The target is an eL8/eL30/eS12/Gadd45 ribosomal protein domain-containing protein from a Clostridia bacterium. Its site combines several helices, a short strand and nearby loops, and faces a three-helix minibinder of 78 residues.

Target sequence: MIKQLWSNYENNLLKSPLKKIEALIGFATKAGKVVSGDQAVKAKLRHGTVRLLILAEDASQEITEYYCFKGLELGIPVIVSGTKLELGLAAGKSQRAVIGIMDKGFASSILKQVRENVVMD

Starting binder: DKEIAFSVLSIFFRLLKKLEKKAKKNGDEDAEELIKEFKELFEELIEIVMKAEDDEDFDKEQVKKRLKEAFKIVRKFQ

Co-folded model of the target and the binder:
Amino acid sequence: MIKQLWSNYENNLLKSPLKKIEALIGFATKAGKVVSGDQAVKAKLRHGTVRLLILAEDASQEITEYYCFKGLELGIPVIVSGTKLELGLAAGKSQRAVIGIMDKGFASSILKQVRENVVMD
Amino acid sequence: DKEIAFSVLSIFFRLLKKLEKKAKKNGDEDAEELIKEFKELFEELIEIVMKAEDDEDFDKEQVKKRLKEAFKIVRKFQ
Repeated sequence: MIKQLWSNYENNLLKSPLKKIEALIGFATKAGKVVSGDQAVKAKLRHGTVRLLILAEDASQEITEYYCFKGLELGIPVIVSGTKLELGLAAGKSQRAVIGIMDKGFASSILKQVRENVVMD
Repeated sequence: DKEIAFSVLSIFFRLLKKLEKKAKKNGDEDAEELIKEFKELFEELIEIVMKAEDDEDFDKEQVKKRLKEAFKIVRKFQ
């Protein structure tokens, strides 16, 4: 069982789902439902408006650790997808290590894409 | 909650891949032992999540403990 889960995670999380997720981030950005950057995301987390956290693959360990625990504490899902350059581009910004999605609909759509790219059989 | 459990597992996996990449470049036997410890934490985390699947809730405190240990290992690669 653990070997199978390990293999599934390696095979599916190493696939690049970015095109679909990047498009959804772009739509959320156009709708004004994205916050990006460490300081801005922290501010929105305090207000309880963030529904999904997205971390860059090349985010620092400090950033990754902080948002991993913060998401667990606040009950906010956290995913890792894309480089800082790719996430920044999707949010209409320069490099971004972290993005917050402030809308349940967009957050659910992105999470569905992540789950569909992970084969659990 | 399944979404939170999945997010924690995916972060753990990404950290493991980063550590494996660093250990491969260094070729350090101490790094290989730390990778083994990290994998054991990951297996324990999977068991915690899988046990809770039917009950919907998993033990967040046990997950936090494993995550704290995992990040301690990550810091040793510094």

All structures and changes in binding described here are computational predictions, not observations. Each variant is built from and compared with the template, the best design up to that point.

## Variant 1: position 6

F6→W leaves predicted affinity about the same, and the template stands. In the binder's first helix, the larger ring keeps target Y9 but exchanges V114 and V118 for L5 and R115, apparently an even trade.

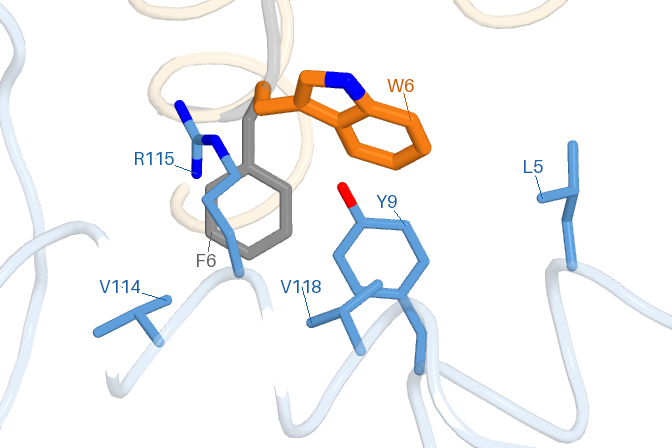
F6→W, with the old side chain gray, the new one orange, and target L5, Y9, V114, R115 and V118 blue. In every panel, a dashed line is a polar contact in that particular model; the text goes by what most predictions agree on, which may be fewer bonds.

## Variant 2: position 46

I46→Q is expected to help and enters the template. Isoleucine in the second helix lies against target I2 and L5, whereas the polar glutamine only grazes target W6. Packing is also lost elsewhere, so the contacts do not explain the gain.

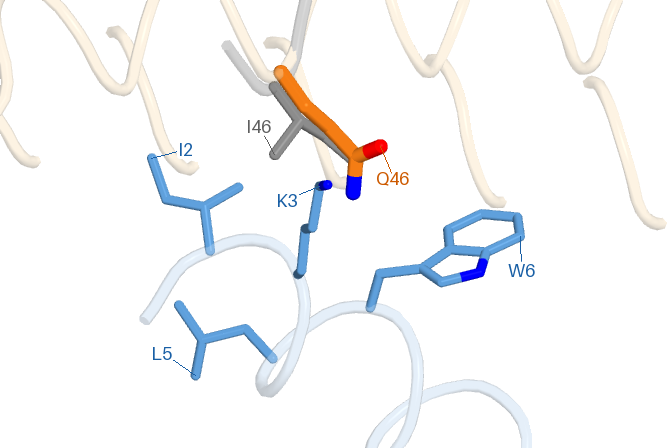
I46→Q near target I2, L5 and W6.

## Variant 3: position 3

With E3→K, predicted affinity is essentially unchanged, and the swap is set aside. This first-helix glutamate only brushes target P77, L111 and R115, while lysine rests on L111. Reversing the charge may matter little because this template has no salt bridge here to lose.

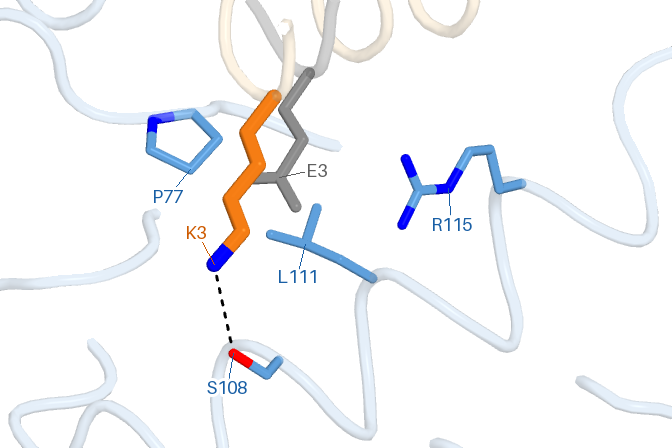
E3→K beside target P77, L111 and R115.

## Variant 4: position 4

Predicted affinity falls with I4→N, so isoleucine stays. From the first helix it covers the target loop of G75, I76 and P77, which asparagine hardly reaches. A polar amide is probably a poor match for this nonpolar patch.

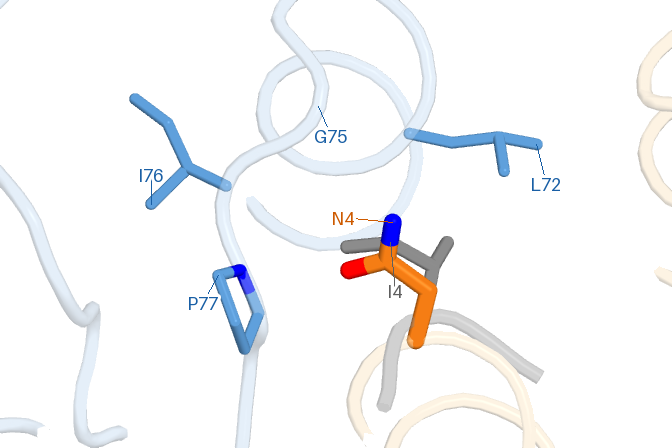
I4→N against target G75, I76 and P77.

## Variant 5: position 22

K22→N makes no appreciable difference to predicted affinity and is not kept. Neither residue holds a lasting contact with the target from this part of the first helix.

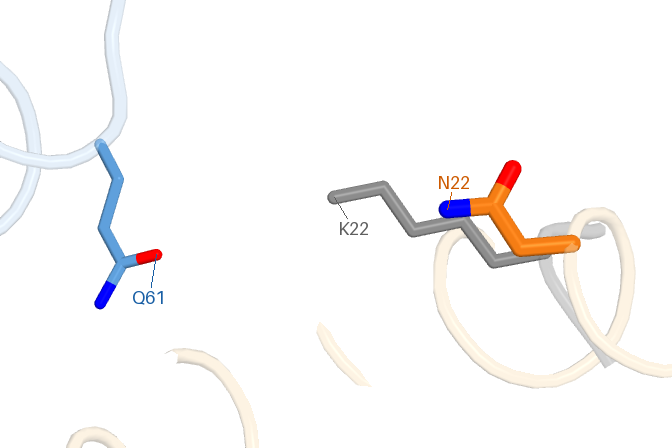
K22→N, shown with target Q61.

## Variant 6: position 53

Predicted affinity holds level with E53→M, leaving the template as it is. Whether charged or nonpolar, this binder loop residue has no consistent partner on the target.

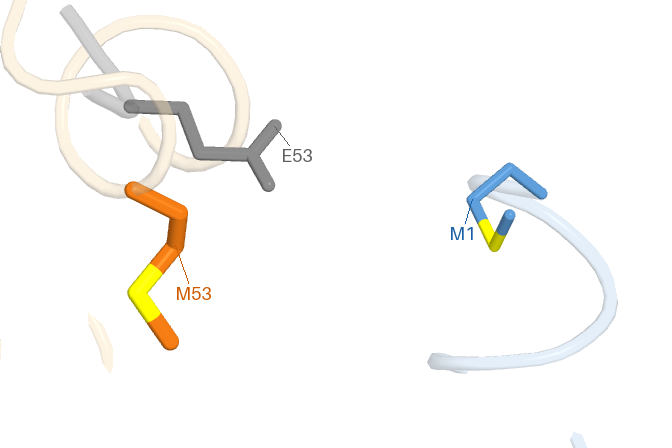
E53→M, shown with target M1.

## Variant 7: positions 60, 71 and 74

K60→L + F71→H + V74→Y is expected to hurt greatly and is discarded. In the template's third helix, K60 skims target L72, F71 lies across target T64, E65, C68 and F69, and V74 meets target Q61. The variant cannot be placed reliably, so its contacts are unknown. Replacing the broad phenyl contact with a more polar ring is a plausible cause, but no swap is isolated.

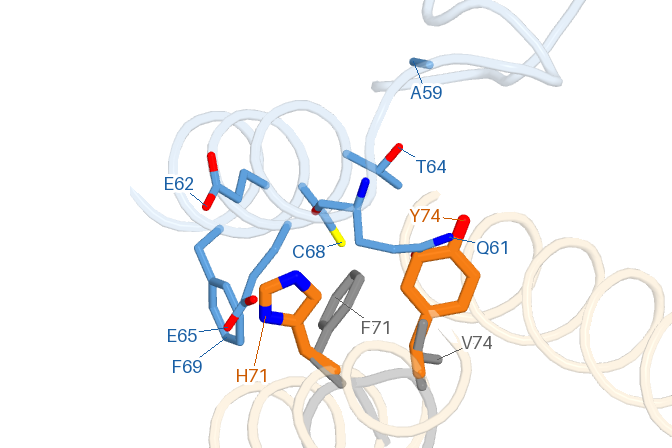
F71→H + V74→Y laid onto the template's pose, near target Q61, T64, E65, C68 and F69.

## Variant 8: position 8

With V8→F, predicted affinity rises, and the variant becomes the template. Valine in the first helix scarcely reaches target L72, but phenylalanine settles against C68, L72 and V78. The ring likely fills a hydrophobic space that valine leaves open. Binder E3 also gains a salt bridge to target R115.

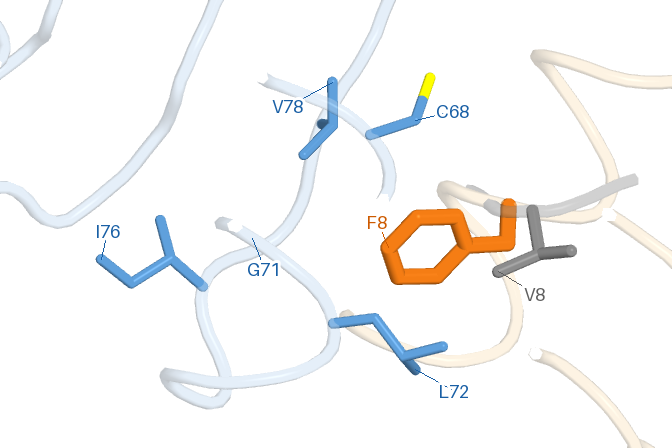
V8→F among target C68, L72 and V78.

## Variant 9: positions 3, 13 and 67

Predicted affinity is lower for E3→K + F13→Y + L67→V, and none is retained. Binder K3 replaces the salt bridge to target R115 with a hydrogen bond to S108, Y13 picks up target V119, and V67 still meets target F69. Binder F8, F58 and F71 all lose some packing, which may explain the decline without identifying the swap responsible.

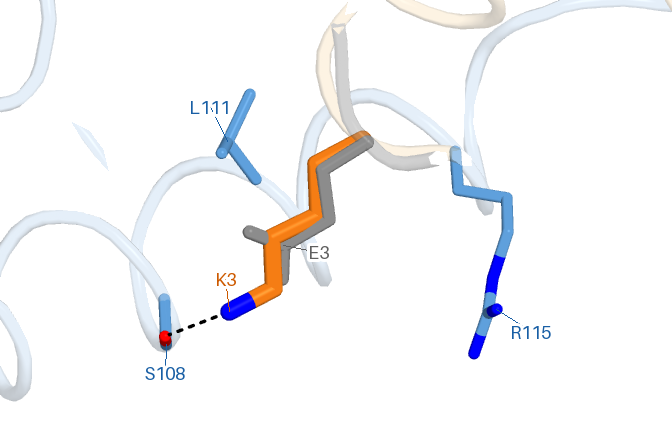
E3→K with target S108, L111 and R115.

## Variant 10: positions 3, 60 and 75

Predicted affinity falls sharply with E3→Q + K60→R + R75→L, so the template stays. Binder R60 adds a hydrogen bond to the backbone of target L72, but the salt bridges from E3 to target R115 and from R75 to target E65 disappear. The lost charge pairing may outweigh the new contacts, although the swaps cannot be separated.

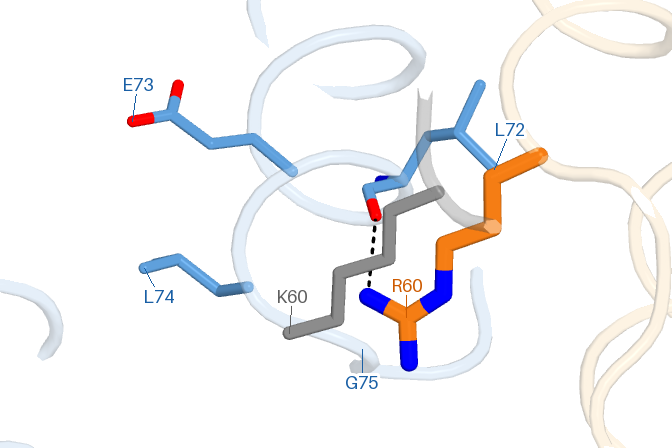
K60→R beside target L72, E73, L74 and G75.

## Variant 11: position 11

I11→V raises predicted affinity and is carried forward. The shorter first-helix side chain gives up target C68 and lies along the strand at V78, I79 and V80, perhaps fitting it more comfortably. Elsewhere, binder L9 reaches target M120 and binder Q78 hydrogen-bonds to target Q61. The gain comes despite loss of the salt bridge from binder E3.

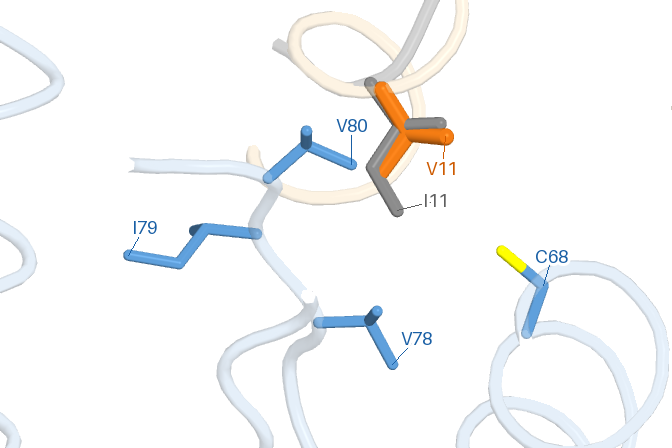
I11→V with target C68, V78, I79 and V80.

## Variant 12: positions 6, 9 and 71

F6→H + L9→G + F71→M is expected to hurt and is dropped. Of target V114, R115, V118 and M120, binder H6 keeps only R115, and G9 loses target M120. Binder M71 retains target E65 and C68 but not Q61, T64 or F69. Reduced nonpolar coverage probably contributes, and glycine may also loosen the helix.

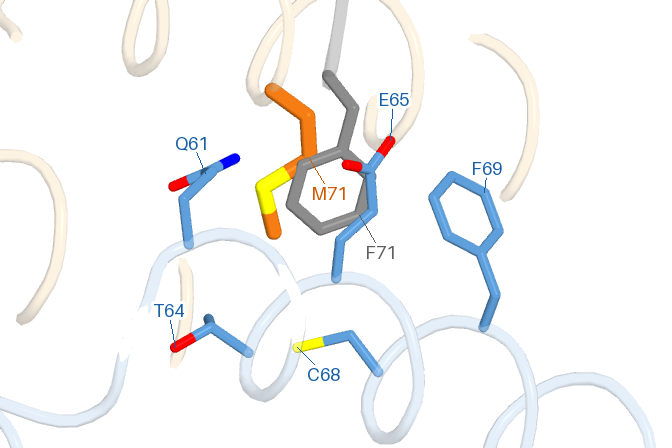
F71→M facing target Q61, T64, E65, C68 and F69.

## Variant 13: position 60

K60→F lowers predicted affinity, so lysine remains. Both side chains touch target L72, but in the variant binder F58 loses target L72 and binder K64 loses target F69. The ring may disturb its neighbours without reaching any new surface.

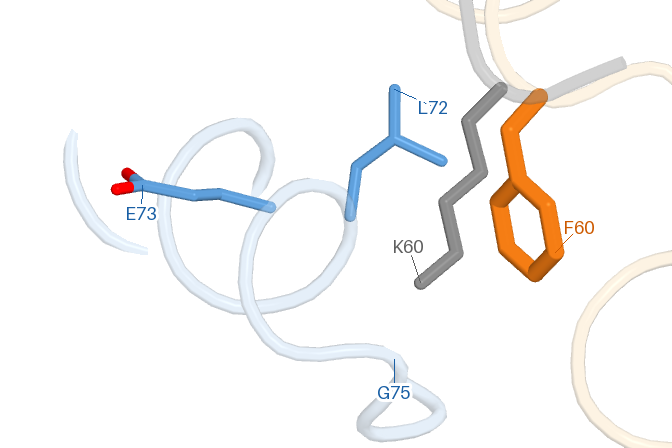
K60→F near target L72, E73 and G75.

## Variant 14: positions 10, 14 and 74

Predicted affinity is higher with S10→N + R14→K + V74→M, and all three pass into the template. Where serine makes only glancing contacts, N10 sits against target I79 and V114, hydrogen-bonds to the backbone of V80, and bonds through its own backbone to Y9. Binder K14 preserves arginine's salt bridge to target E57 and contact with V80, while M74 merely brushes target Q61. The new hydrogen bonds offer a likely explanation, but the credit belongs to the set.

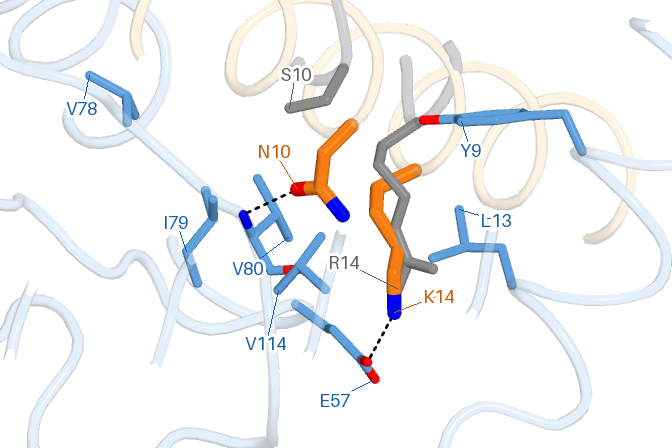
S10→N + R14→K with target Y9, E57, I79, V80 and V114.

## Variant 15: positions 7, 20 and 75

For S7→H + E20→D + R75→L, predicted affinity is far lower, and the template is retained. In the template, S7 nestles against target P77 and hydrogen-bonds to the V78 backbone, R75 pairs with target E65, and E20 has no stable contact. No trustworthy pose emerges for the variant, so crowding by histidine and loss of the salt bridge are only possible causes.

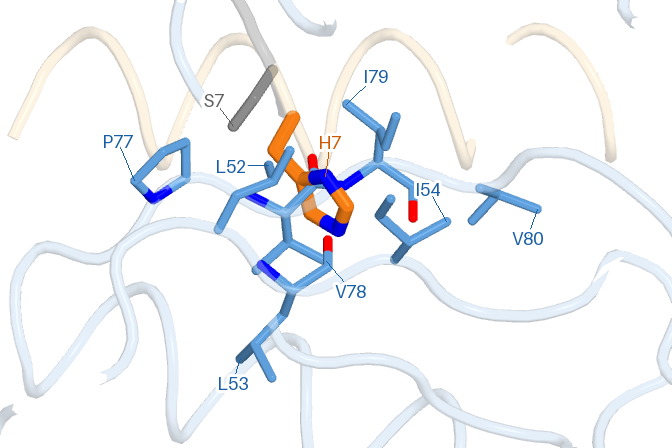
S7→H laid onto the template's pose, beside target P77, V78, I79 and V80.

## Variant 16: position 42

F42→K is expected to hurt and is not adopted. Phenylalanine in the second helix leans on target W6 and Y9, whereas lysine finds no lasting partner, suggesting that this aromatic patch prefers a nonpolar ring. Polar links from binder D1 to target R115 and from binder E3 to target S108 also vanish.

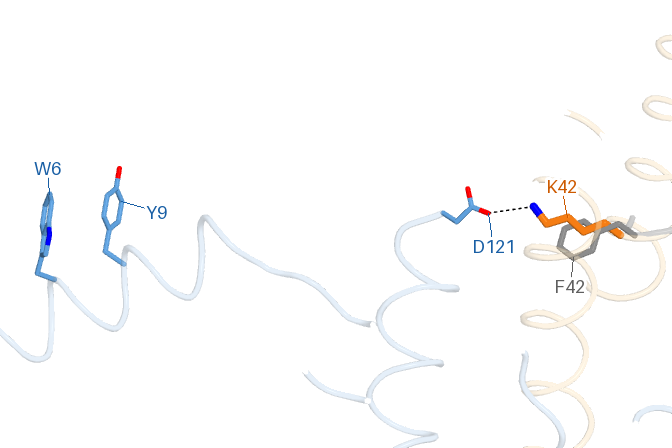
F42→K next to target W6 and Y9.

## What the target wants

The best design is variant 14, which carries V8→F + S10→N + I11→V + R14→K + I46→Q + V74→M. Its predicted affinity is far higher than that of the starting binder, and its interface is modelled with confidence.

Final binder: DKEIAFSFLNVFFKLLKKLEKKAKKNGDEDAEELIKEFKELFEELQEIVMKAEDDEDFDKEQVKKRLKEAFKIMRKFQ

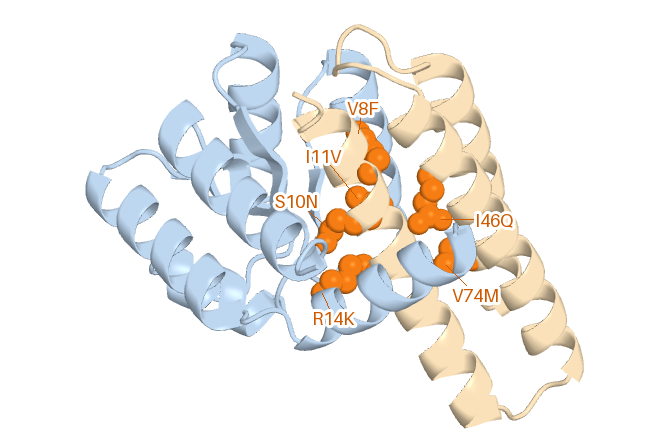
The final complex, with the target pale blue, the binder pale orange and side chains that differ from the start as orange spheres.

The binder's first helix carries much of the interface. There the predictions favor nonpolar side chains sized to their surroundings: isoleucine at 4 on the target loop, phenylalanine at 8 against target C68, L72 and V78, and valine rather than isoleucine at 11. The favored design also uses small polar residues at 7 and 10 to hydrogen-bond to the target strand's backbone, and positive charges at 14 and 75 opposite target E57 and E65, though these positions are varied only in combinations.

On the other helices, the predictions favor an aromatic ring at 42 against target W6 and Y9, glutamine over isoleucine at 46 and, less certainly, phenylalanine at 71 across target T64, E65, C68 and F69. They argue against polar replacements at 4 and 42, phenylalanine at 60, and combinations that strip away aromatic packing or the salt bridge at 75. Swaps at the noncontacting positions 22 and 53 offer no predicted benefit.